Swapping side chains on a minibinder for a DUF6310 protein

The binder covers a mostly helical patch of a DUF6310 domain-containing protein from Cystobacterineae, where exposed hydrophobic side chains lie beside amides, charged groups and a stretch of loop.

Target sequence: MNGKNFDALQLATRTLWEVKTDNFDTYSPFLRKQAVENQLPGLLYERELARACGFDFKVGVRSAAHKAALIARDDSLDVVVMDWC

Starting binder, 94 residues: GLSKKEIKKLVKKALKAIDNPKEFRKIMKKLFKHTSKLIVKFYKRNGMSKKKAKDFVKYMKKRAIKNPKKASKDFKINILEAILHAVEENSSLH

All structures and outcomes here are computed predictions, untested by experiment.

Initially, binder helix 2 meets target S28, F30, L31 and Q34, helix 3 spans target D22 and N38, and helix 4 runs from target F30 to P41. Each design applies its swaps to the running best, at first the starting binder.

The first design, K52H with N78R, scores far below the start. Binder K52 in helix 3 forms a salt bridge with target D22, while N78 in helix 4 hydrogen-bonds to target Q34. The variant has no reliable placement, but arginine may be too long for that second site.

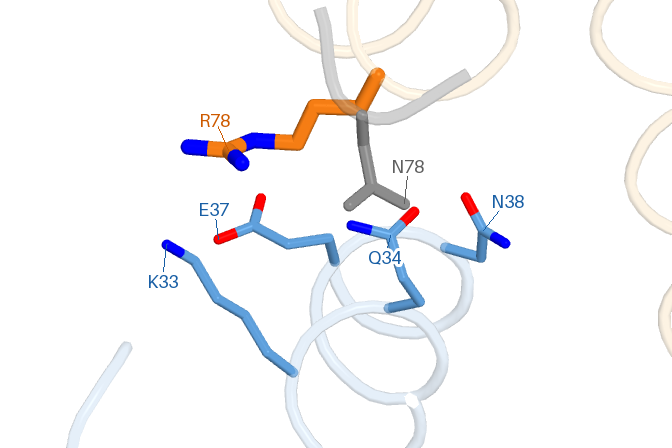
N78R near target K33, Q34, E37 and N38, with the old side chain gray, the new one orange and target residues blue. Throughout, dashed lines are the polar contacts of just the one model drawn; the text goes by what most predictions agree on, which may be fewer bonds.

Pairing M60S with A82L also lands far below the start. Binder M60 in helix 3 only grazes target N38, as A82 in helix 4 does target Q34. Such light contacts do not explain why the pose becomes uncertain, though leucine could crowd a space that fits alanine.

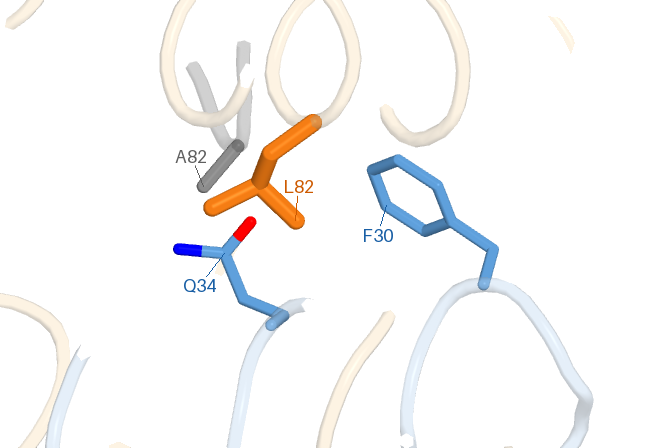
A82L beside target F30 and Q34.

With Y43L, A82T and H85L, the binder scores far below the running best and has no clear pose. Its original Y43, in helix 2, lies against target L31 and hydrogen-bonds to Q34, while H85 in helix 4 rests on target F30. Leucines may replace these flat rings poorly.

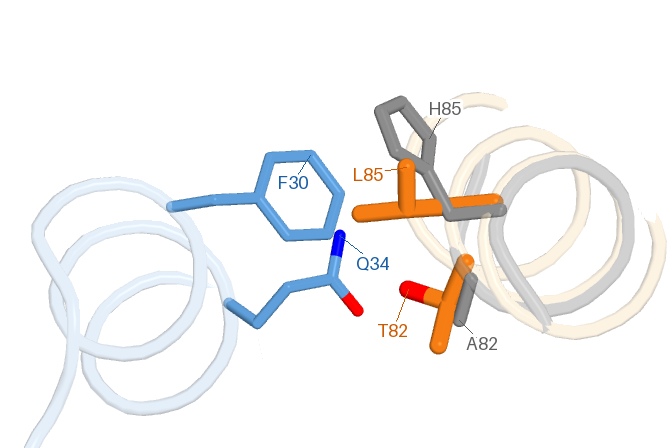
H85L and A82T overlaid on the earlier pose, by target F30 and Q34.

Y43E plus F56L scores far below the start, with no dependable pose. Binder F56 in helix 3 covers target A35, N38 and Q39. Branched leucine may fit that surface badly, and glutamate would bring a charge next to the target's hydrophobic L31.

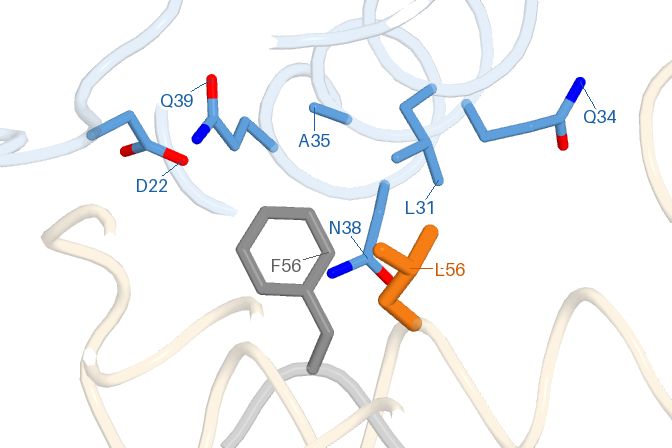
F56L facing target A35, N38 and Q39.

Next come Y59M, D74T, F75G and A82I, which together score far below the running best. Binder Y59 in helix 3 and F75 in helix 4 both lean on target N38, while D74 skims target E37 and R73. The new contacts are uncertain, but glycine could loosen helix 4 and isoleucine could crowd it.

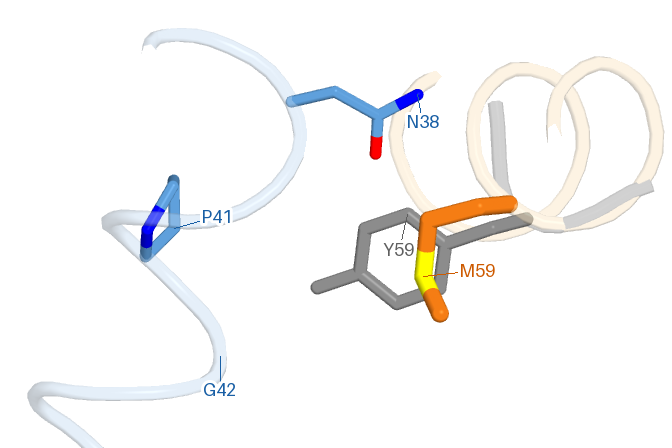
Y59M overlaid on the earlier pose, near target N38, P41 and G42.

N46H with K52M scores above the start and becomes the running best. At the end of binder helix 2, histidine keeps asparagine's hydrogen bonds to target S28 and its packing against L31. Methionine trades a hydrogen bond to target T21 and the salt bridge to D22 for packing against both, so that charge pair appears dispensable.

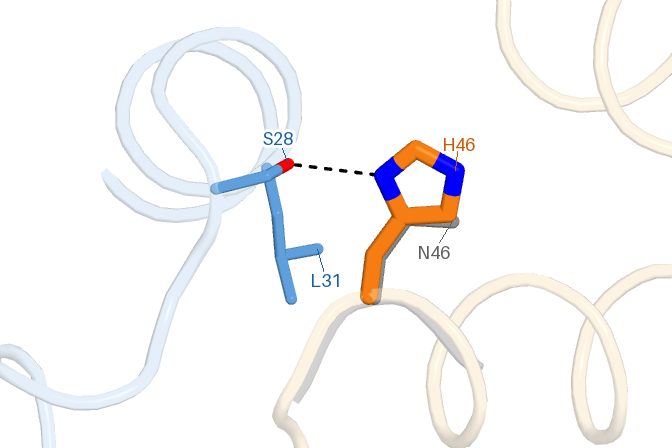
N46H beside target S28 and L31.

Adding Y59H and F75Q gives a design that scores below this running best. Both original rings rest against target N38, and their smaller, more polar replacements may cover it less well, although the pose is too uncertain to tell.

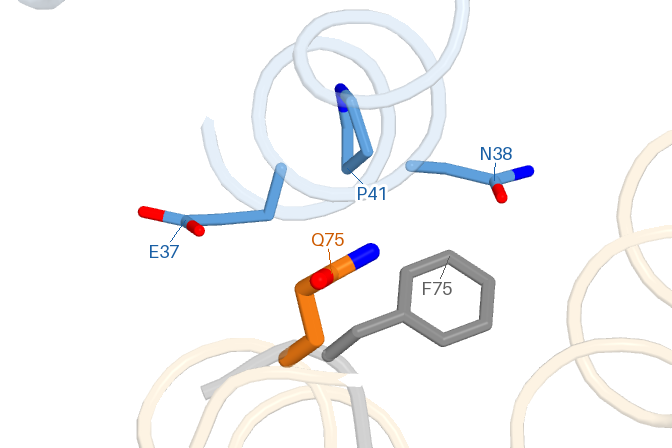
F75Q near target E37, N38 and P41.

The combination Y43S, F56Y, Y59Q and M60N scores below the running best. Binder S43 loses target Q34 and scarcely reaches L31, Y56 retains only target N38, and Q59 makes no lasting contact. Binder N60 and R63 gain hydrogen bonds to target N38, apparently too little to offset the losses.

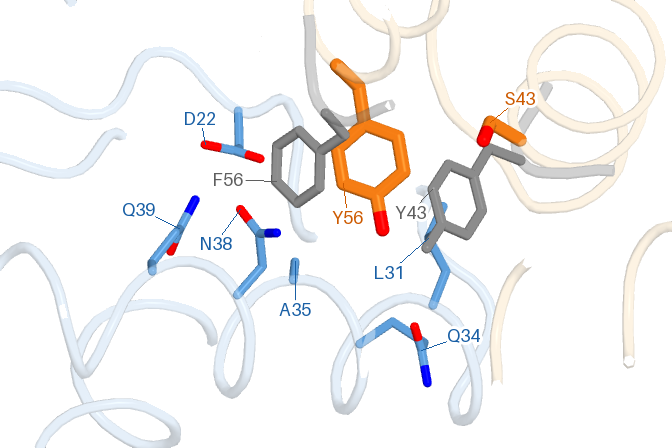
F56Y and Y43S among target L31, Q34, A35 and N38.

A design carrying Y43F and N78M scores far below the running best and cannot be placed reliably. Both swaps remove side-chain groups able to hydrogen-bond to target Q34, whose amide may need at least one such partner.

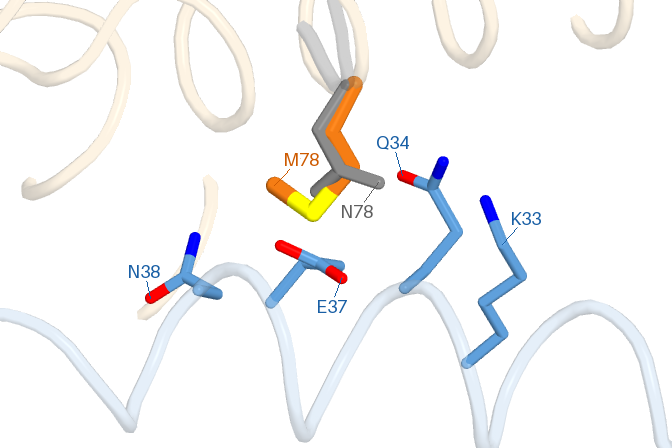
N78M overlaid on the earlier pose, by target K33, Q34, E37 and N38.

F75I, E81Q and A82P, all in helix 4, put the binder far below the running best, with its pose unresolved. Glutamine cannot keep the salt bridge from binder E81 to target K33, but proline, which disrupts helices, is perhaps the likelier cause.

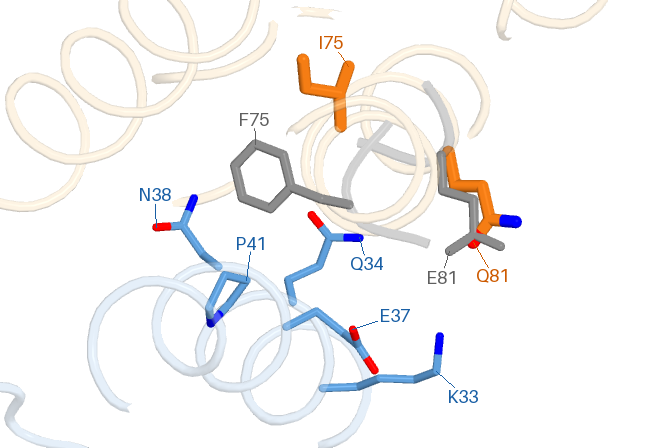
E81Q and F75I overlaid on the earlier pose, near target K33, E37 and N38.

Together, F42A, F56M and M60R score far above the running best, and all are carried forward. Binder A42 in helix 2 gives up target F30, which binder Y43 and H46 now touch. Flexible M56 lies across target Q34, A35 and N38. Where methionine made only glancing contact, R60 hydrogen-bonds to target N38 and the backbone of Q34. Its long reach and polar tip plausibly suit this site, though no swap can be credited alone.

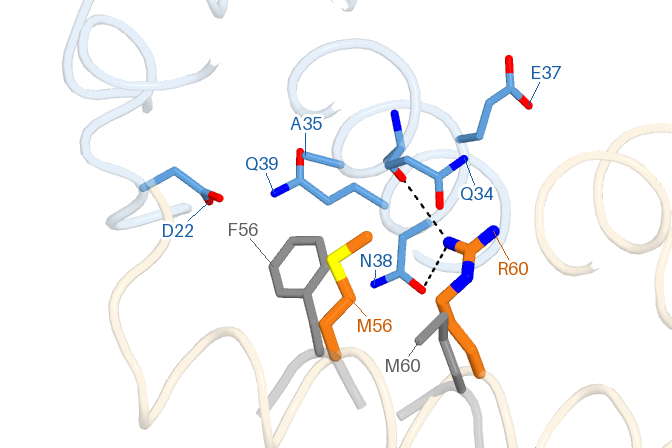
F56M and M60R facing target Q34, A35 and N38.

Against that running best, H46R with Y59L scores far below. Binder H46 nestles against target S28, F30 and L31, and Y59 against target N38. No trustworthy pose emerges, but arginine may overfill the site that compact histidine occupies.

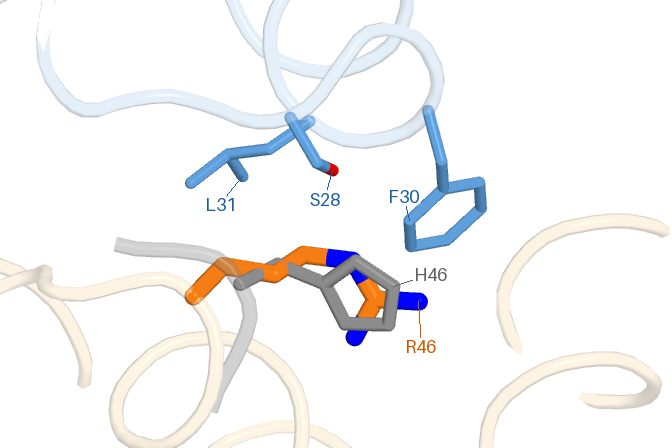
H46R overlaid on the earlier pose, beside target S28, F30 and L31.

Y43F with R60M scores about level with the running best, which stays unchanged. Binder F43 keeps the packing on target F30, L31 and Q34 without tyrosine's hydrogen bond, suggesting that the ring matters more than the hydroxyl. M60 loses arginine's hydrogen bonds, so these seem inessential too, although a new bond from binder N78 to target K33 may compensate.

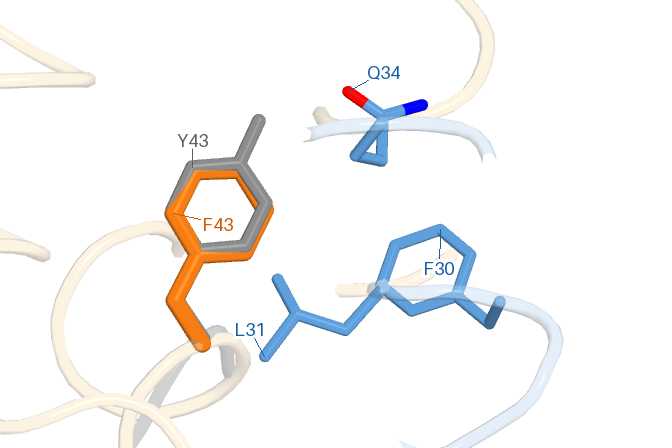
Y43F against target F30, L31 and Q34.

Swapping in H46S and R63M drops the design below the running best. Serine still hydrogen-bonds to target S28 but no longer packs against S28 or F30, and binder G47 loses its backbone bond to target T26. Binder R63 in helix 3 only brushes target P41, and M63 makes no steady contact, so serine seems the likelier cause.

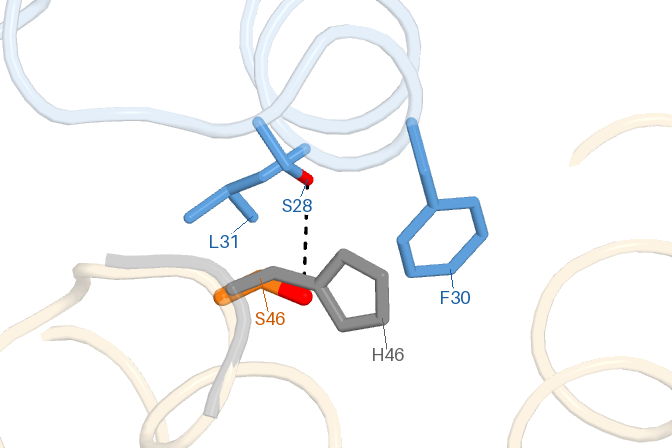
H46S beside target S28, F30 and L31.

F75E and H85R score above the running best, and both are kept. Binder E75 gives up the ring's packing on target E37, N38 and P41, just grazing the last, while R85 rests on target F30 as histidine did. Binder R60 shifts its hydrogen bond from the backbone of target Q34 to its side chain. These contacts do not clearly explain the gain.

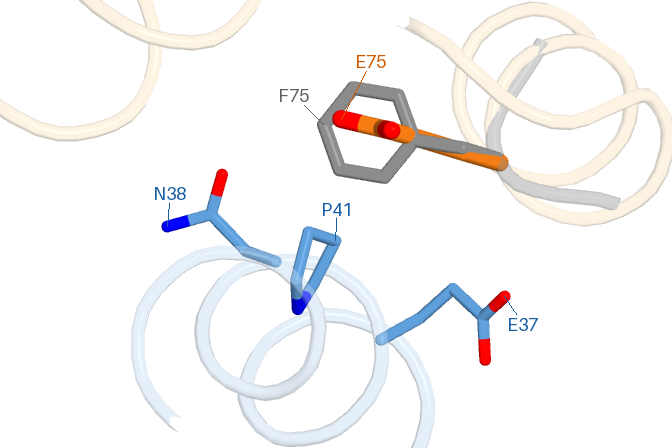
F75E near target E37, N38 and P41.

With Y59N, A71M, N78S and E81K, the design scores above the running best and replaces it. Binder N59 hydrogen-bonds to target N38 where tyrosine packed, and little S78 preserves the bonds to target Q34. Binder K81 loses the salt bridge to target K33, while D74 gains one to target R73. Binder loop position 71 has no steady contact before or after. Short polar side chains may suit the target's amides.

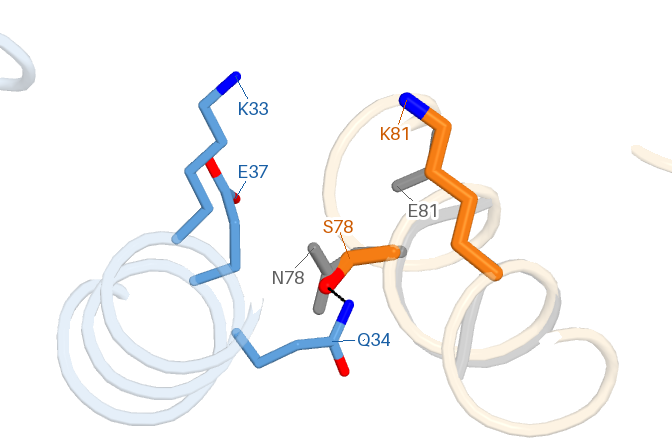
N78S and E81K by target K33, Q34 and E37.

This design is the best overall and scores far above the start, with a confidently predicted interface. It carries F42A, N46H, K52M, F56M, Y59N, M60R, A71M, F75E, N78S, E81K and H85R.

Final sequence: GLSKKEIKKLVKKALKAIDNPKEFRKIMKKLFKHTSKLIVKAYKRHGMSKKMAKDMVKNRKKRAIKNPKKMSKDEKISILKAILRAVEENSSLH

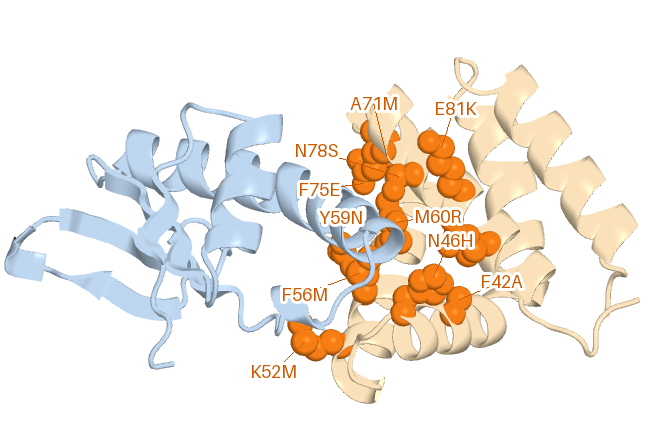
The whole final complex, target pale blue and binder pale orange, with side chains that differ from the start as orange spheres.

The predictions favor a binder that covers target F30 and L31 and offers hydrogen bonds to target S28, Q34 and N38. At the hydrophobic patch and loop, that means an aromatic ring at binder position 43, histidine at 46, the backbone of G47, methionines at 48 and 52, and arginine at 85. Around the amides, they favor flexible methionine at binder position 56, short polar side chains at 59 and 78, and a long one at 60, with D74 nearby to pair with target R73.

Because the swaps come in groups, what to avoid is an inference: losing the ring at binder position 43, serine or arginine at 46, long side chains at 78, and anything larger than alanine at 82 appear only in designs that score below the running best.